# Nanobody changes against a putative bacterial aldolase

The target was a putative bacterial 4-hydroxy-4-methyl-2-oxoglutarate aldolase.

Target sequence: MSGLNWGPDADARLAAIREDLAGVSTASACQLLIHLGWRNAHLLGLRPLQPLGRGVRLVGRARTCQYLMRRGPEGGHDPERRRTSAEIVLIEAIEPGDIFCVDALGVTTAGIIGDILTARLGARGAVAAIINGAVRDAPYIKEIGLPVLAATTHPSHSGRDLVAVDYDQPINMAGAQVLPGDIILADDEGALAMPLDLAEYVAEHGPLKERLEEWIRAKITAGGSIHDYYPPTPEKVAEYEHETDGRSGHARP

Starting nanobody, numbered sequentially along the chain: QVQLVESGGGLVQPGGSLRLSCAASGRNFDLYDINWVRQPPGKGLEWVSGITHNGASTTYADSVEGRFTIIRDNDKKMVYLQMTSLKTEDTAVYYCAKGINLGDIVLLDYEGQGTQVTVSS

The predicted pose of the binder on its target:
């Protein structure tokens, strides 16, 4: 039974916020989440295999897979068992907009996915793959073009040391609890996971935070003092409000 | 997204009391810090009071501290401003606003028409 909790309106809810959420850096989102008491949302030490680019952010629904260390000879190569192995079942169930999230226990002595599984994820419409572990065939993965975040690369096949045991259940992604159905936000600094309700909050507040900080950065670059602009004094908040038109953005002392 | 609508304003004599209401609609009201701001006749907006999303902390402008109380009921999706010992200086349009925490500053996001409070003899 899938642990994916994705209500009947969730597709529409995510679609409504996707553009705004992609305008928010993981750093800004992290700060907003901390204000709400949400800690440990950042997936530690996982980075894109190649730069995504300035201002490029990935947004998608988490689909989760758990690996464990192998402990015996069971589960050797067997084509019939492979068709029902957790990672294959999940990859074949990926829907457009999904992000494939794997807890491989941070074990980097085996590649969890290579070029073939990456190509299949892409064909299924995945936004990205995020591996708490290593991947293999990195040059070919880069040619395929699906974003992949991982701890590192390693040429060995996962089957020597690891076995997939479950999918669409809560997992530990390098210190962050990730539930199937969470929203992933990722950029070149890494990835965050949050429930859809919190993603809606971040999508509402994050763009405002980004706009104010962009304005502050421009003022500082033009020679403004940190004492005046970071944080802005009440006088500079009034200056911001005058320049940005409208009722939102008024600050309290 | 949360939408906020103010009500409860009116005409009151100095020394009187009045309770303003802020009714929320939409999802996840309990994630939002809520503030009251006011605009006195012919003047700019002035922050009055704030309450955190979980109700754990309340703050007040010096001019209203001890006289006004902000209260929230997340089950009913309501925020109230209980005003007592009203002065003519409290005459203003009062707005309910979502707070956006940006470190040392909170930006206020409000869309309602506000509710008029008039304190006069």
């Amino acid at each position: 039974m899938s642990g994916l909790n994705w209500g009947p309106d969730a597709d529409a809810r995510l679609a409504a916020i996707r553009e705004d959420l992609a305008g928010v850096s993981t750093a800004s989102a992290c700060q907003l989440l901390i204000h709400l008491g949400w800690r440990n949302a950042h997936l530690l030490g996982l980075r894109p295999l190649q730069p995504l680019g300035r201002g490029v952010r990935l947004v998608g629904r988490a689909r989760t897979c758990q690996y464990l260390m192998r402990r015996g000879p069971e589960g050797g190569h067997d084509p019939e068992r492979r068709r029902t192995s957790a990672e294959i079942v999940l990859i074949e169930a990926i829907e457009p907009g999904d992000i494939f999230c794997v807890d491989a226990l941070g074990v980097t002595t085996a590649g969890i996915i290579g070029d073939i599984l990456t190509a299949r994820l892409g064909a299924r419409g995945a936004v990205a793959a995020i591996i708490n572990g290593a991947v293999r065939d990195a040059p070919y993965i880069k040619e395929i073009g699906l974003p992949v975040l991982a701890a590192t690369t390693h040429p060995s096949h996962s089957g020597r040391d690891l076995v997939a045991v479950d999918y669409d259940q809560p997992i530990n992604m390098a210190g962050a609890q990730v539930l199937p159905g969470d929203i992933i936000l990722a950029d070149d600094e890494g990835a965050l996971a949050m429930p859809l309700d919190l993603a809606e909050y971040v999508a509402e507040h994050g763009p405002l935070k980004e706009r104010l900080e962009e304005w502050i950065r421009a003022k500082i670059t033009a020679g403004g003092s940190i004492h005046d602009y970071y944080p802005p004094t009440p006088e500079k908040v009034a200056e911001y409000e005058h320049e940005t038109d409208g009722r939102s953005g008024h600050a309290r002392p | 997204q949360v939408q906020l609508v103010e009500s409860g304003g009116g005409l009151v004599q100095p020394g009187g009391s009045l309770r303003l209401s802020c009714a929320a609609s939409g999802r996840n009201f309990d994630l939002y810090d809520i503030n009251w701001v006011r605009q006195p006749p012919g003047k700019g907006l002035e922050w009055v009071s704030g309450i955190t999303h979980n109700g754990a902390s309340t703050t007040y402008a010096d001019s209203v501290e001890g006289r006004f109380t902000i209260i929230r009921d997340n089950d009913k999706k309501m925020v109230y401003l209980q005003m007592t010992s009203l002065k003519t200086e409290d005459t203003a349009v009062y707005y309910c606003a979502k707070g956006i925490n940006l470190g040392d500053i909170v930006l206020l996001d409000y869309e309602g028409q506000g509710t008029q409070v008039t304190v006069s003899s």

All structures and binding outcomes here were computed, and none was measured.

## I100T

The predicted interaction of the I100T mutant lost strength against the starting design. Isoleucine had rested against target H205 and L208. Threonine hydrogen-bonded to the histidine but no longer reached the leucine. The new bond probably did not repay the loss of nonpolar surface, and the starting design remained the incumbent.

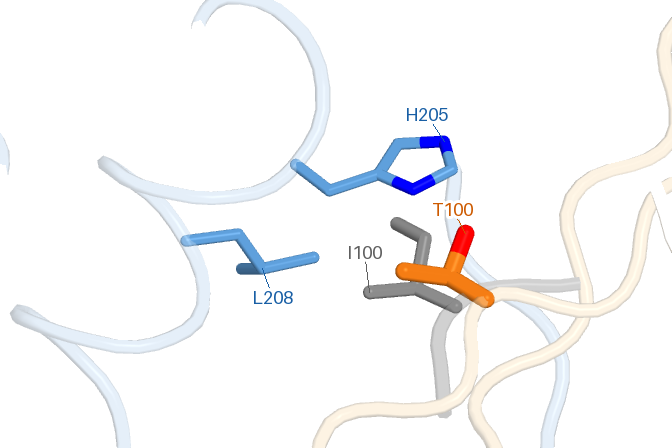
I100T beside target H205 and L208, with the old side chain gray, the new one orange and target residues blue. Dashes in these pictures mark polar contacts in a single prediction; the text goes by what most predictions agree on, which may be fewer bonds.

## L102W

The computed binding call for L102W was a gain. Leucine had touched target K209 and L212, whereas tryptophan spread across target L212, E213, I216, Y230 and P231. Its broad ring appeared to suit this largely nonpolar patch between helix and loop. The mutant became the incumbent.

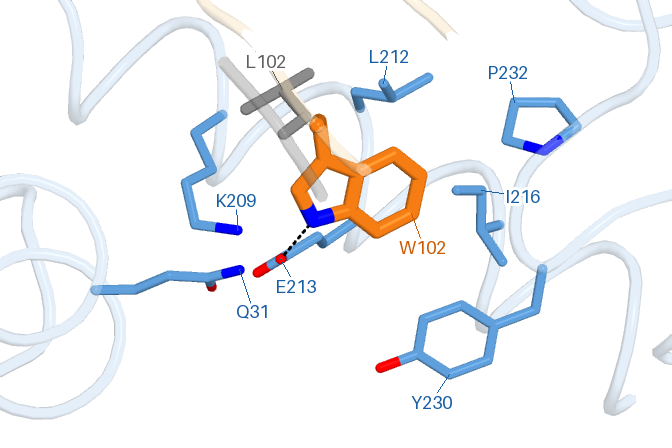
L102W among target K209, L212, E213, I216 and Y230.

## N101P

The bottom line on N101P was improved predicted binding. Asparagine had only grazed target H35, while proline settled against both that residue and target L32. Binder W102 also picked up target K209. Proline may have helped by adding nonpolar contact and stiffening the loop, and it was carried forward.

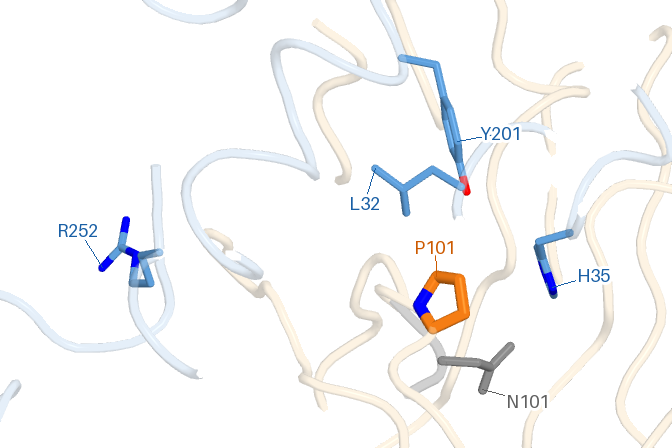
N101P near target L32 and H35.

## T58K and W102G

In our computational screen, T58K with W102G was predicted to weaken binding. Binder position 58 had no consistent target contact before or after. Glycine gave up the tryptophan's whole patch, including a hydrogen bond to target E213, and merely brushed target Q31 and K209. That was the likelier cause, although the changes were not separated. Neither was kept.

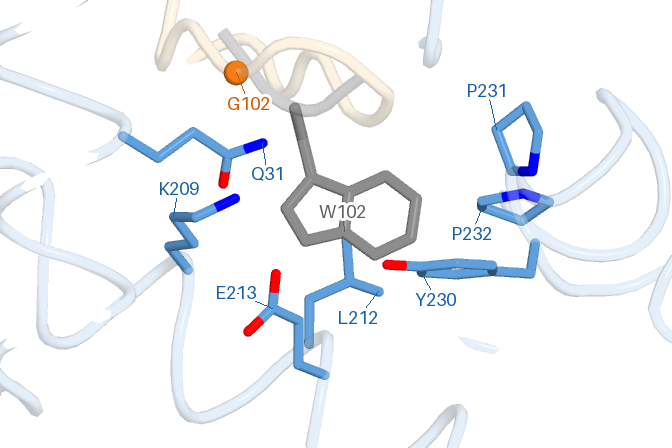
W102G with target Q31, K209, L212, E213 and Y230.

## I105L and Y110E

Together, I105L and Y110E seemed to enhance modelled affinity. Isoleucine had contacted target P232, and leucine added target V237 and R252. At binder position 110, tyrosine had lacked a steady partner, while glutamate just reached target R247. A better leucine fit or weak charge attraction could have contributed, so neither change earned sole credit. Both entered the incumbent.

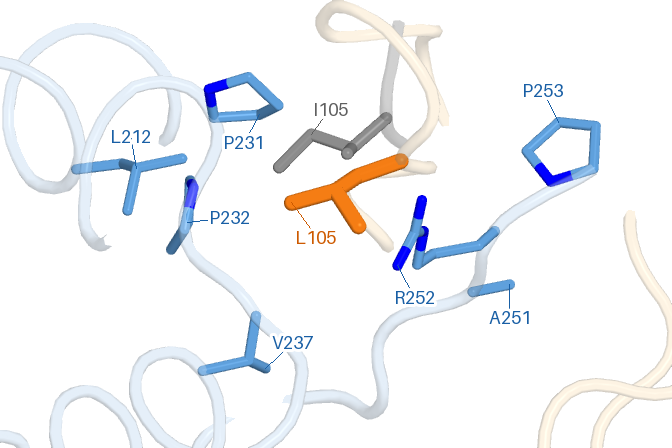
I105L beside target P232, V237 and R252.

## W102M

The modelled interaction of W102M was weaker than the incumbent's. Methionine held only target K209, losing target L212, E213, I216, Y230, P231 and P232. A flexible hydrophobic chain apparently could not replace the wide ring and its hydrogen bond. Tryptophan stayed.

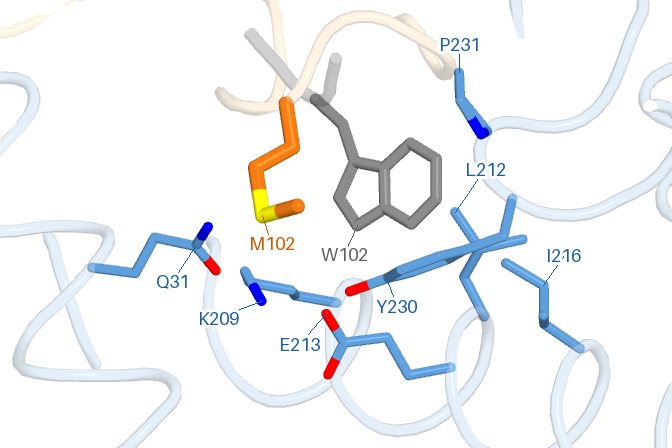
W102M among target K209, L212, E213, I216 and Y230.

## H53V and L105M

The predicted binding call for H53V with L105M was a large loss. Histidine had leaned on target L36, which the shorter valine scarcely reached. Methionine retained target P232 and V237 but exchanged target R252 for A251. Poorer coverage by valine or the flexibility of methionine might have mattered, but these modest shifts did not clearly explain so large a drop. Both changes were discarded.

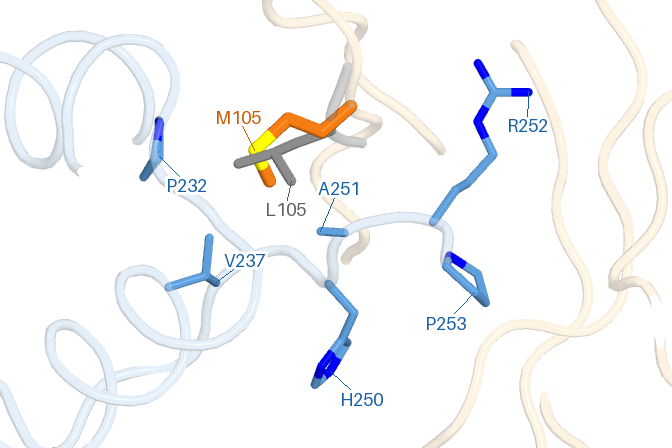
L105M near target P232, V237, A251 and R252.

## L31Y

For L31Y, the bottom line was much poorer predicted binding. Tyrosine kept leucine's contacts with target D197, L198 and Y201 and added target L36. Elsewhere, contacts were both gained and lost, with binder K98 fitting less closely against target E204 and binder L107 leaving target K209. The bulkier, more polar ring may have unsettled the surrounding interface. Leucine was retained.

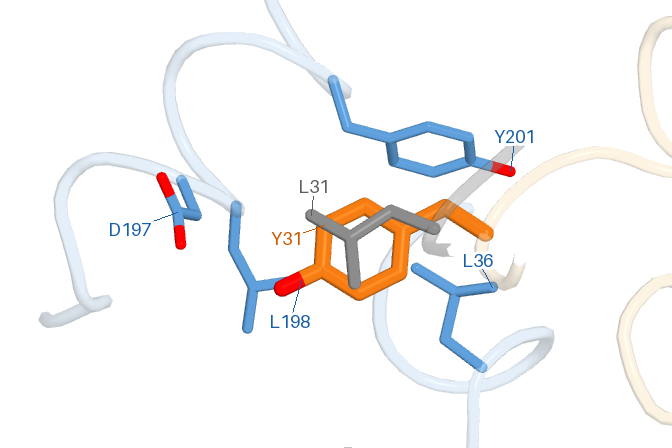
L31Y with target L36, D197, L198 and Y201.

## H53F

Our screen predicted that H53F would leave binding about unchanged. Phenylalanine lay against target L36 as histidine had, suggesting that a ring's reach mattered more here than its polarity. The incumbent kept histidine.

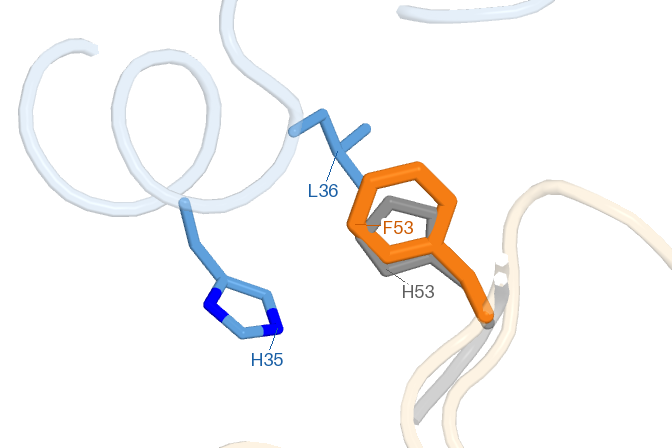
H53F beside target H35 and L36.

## P101H and V106I

P101H combined with V106I appeared to diminish computed affinity. Proline's contact with target H35 disappeared, and the incoming histidine found no stable partner. Binder position 106 stayed peripheral, skimming target H250 and A251 as valine and target H250 and R252 as isoleucine. Losing proline was the more plausible cause, though it was not isolated. The pair was dropped.

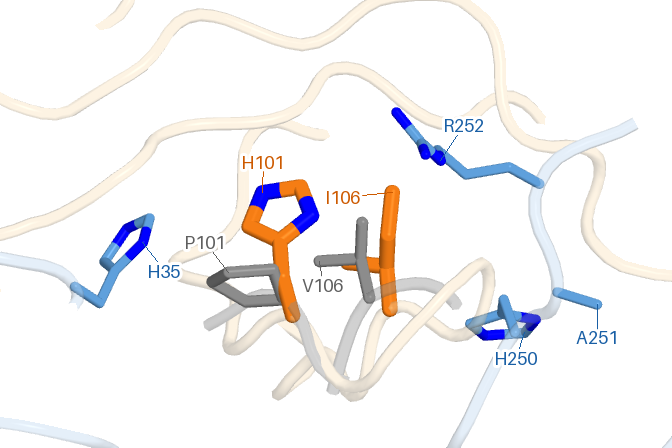
P101H and V106I with target H35, H250, A251 and R252.

## I100F

The predicted interaction of I100F roughly matched the incumbent's in strength. Phenylalanine preserved isoleucine's contacts with target L32 and H205 and traded target K209 for H35. The site seemed to accept a larger hydrophobic group without rewarding it, and isoleucine stayed.

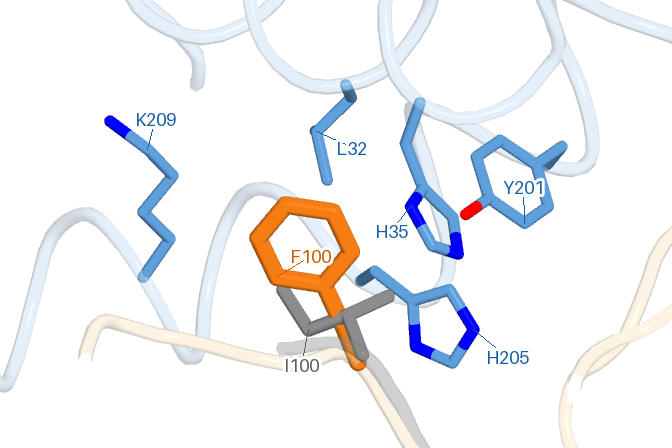
I100F among target L32, H35, H205 and K209.

## G99N

The computed call on G99N was a large loss of binding. Both residues made only glancing contact with target H205, so the direct contacts explained little. Nearby, binder W102 lost its hydrogen bond to target E213, and binder K98 sat less snugly against target E204. Glycine may have allowed a loop shape that asparagine disturbed. The change was not kept.

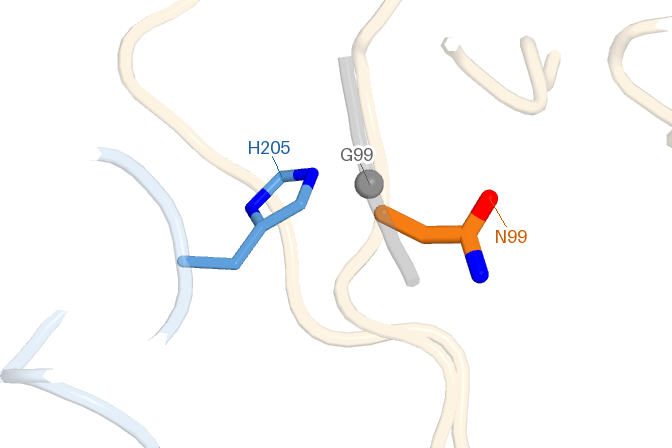
G99N next to target H205.

## I100V

The bottom line on I100V was essentially unaffected predicted binding. Valine still met target L32 and H205 but fell short of target K209. Because the similarly shaped threonine had fared worse, albeit in an earlier background, nonpolar character seemed more important here than size. The incumbent stood.

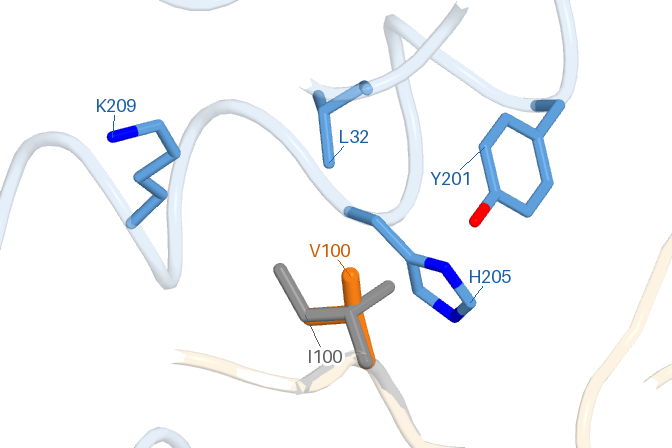
I100V near target L32, H205 and K209.

## L105Q

In the screen, L105Q was predicted to weaken binding. Leucine had nestled against target P232, V237 and R252, while glutamine kept only a faint contact with the proline. A polar amide was probably a poor match for the proline and valine surfaces. Leucine remained.

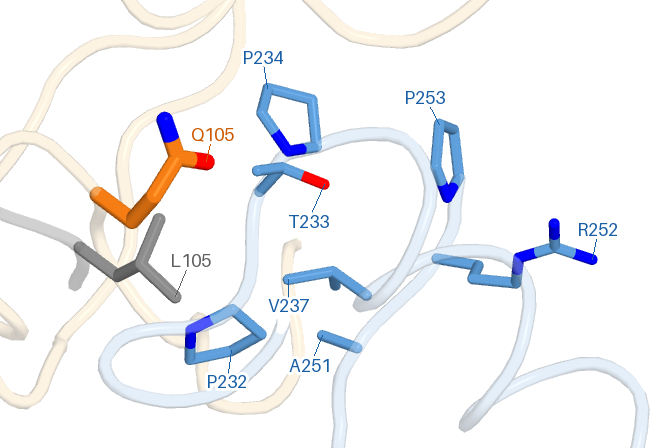
L105Q with target P232, V237 and R252.

## D104W and D109Q

D104W together with D109Q seemed to lower modelled affinity. Binder D104 had hovered at the edge of target R252 and P253, whereas tryptophan lay against target P231 and R252. Glutamine removed a negative charge near target E204 but made only marginal contacts. Meanwhile, binder W102 lost its hydrogen bond to target E213 and its contact with target P232. That disturbance may have outweighed the apparent benefits, although it could not be assigned to either change. Neither was adopted.

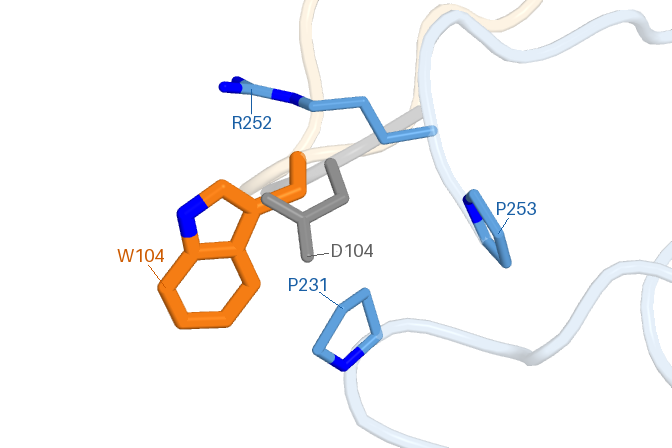
D104W beside target P231, R252 and P253.

## K98V

The predicted interaction of K98V lost a great deal of strength against the incumbent. Lysine had formed a salt bridge with target E204, while the short, neutral valine only brushed target H205. Binder Y32 also lost its hydrogen bond to that glutamate. Depriving the acidic group of both partners probably accounted for the drop, and lysine was kept.

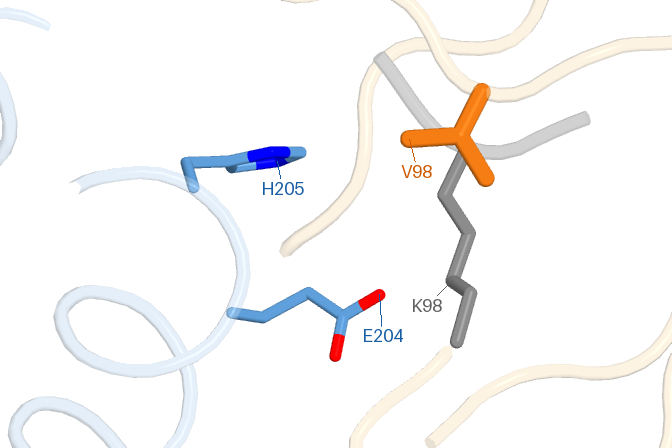
K98V near target E204 and H205.

## Final design: N101P, L102W, I105L and Y110E

The best design carried N101P, L102W, I105L and Y110E. It was predicted to bind far better than the start, and its interface was modelled with confidence.

Final sequence: QVQLVESGGGLVQPGGSLRLSCAASGRNFDLYDINWVRQPPGKGLEWVSGITHNGASTTYADSVEGRFTIIRDNDKKMVYLQMTSLKTEDTAVYYCAKGIPWGDLVLLDEEGQGTQVTVSS

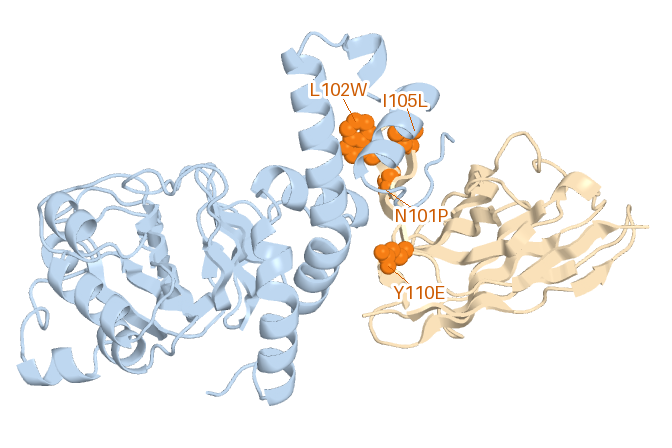
The final complex, with the target pale blue, the binder pale orange and the changed side chains as orange spheres.

## What the predictions favored

The predictions favored tryptophan at binder position 102, spanning the target patch around L212, I216 and Y230, and lysine at 98, sharing target E204 with binder Y32. Between them, the binder loop did best with glycine at 99, a nonpolar residue at 100 and proline at 101, against target H35.

Leucine suited binder position 105, facing target P232 and V237, although its gain was never separated from that of Y110E. Leucine also suited binder position 31, against target L198 and Y201. At binder position 53, either histidine or phenylalanine covered target L36.

The models argued against shrinking binder W102, removing the K98 salt bridge, putting polar side chains at binder positions 100 or 105, or adding bulk at 31 or 99. New contacts were no guarantee of better predicted binding, particularly when those of binder K98 or W102 suffered.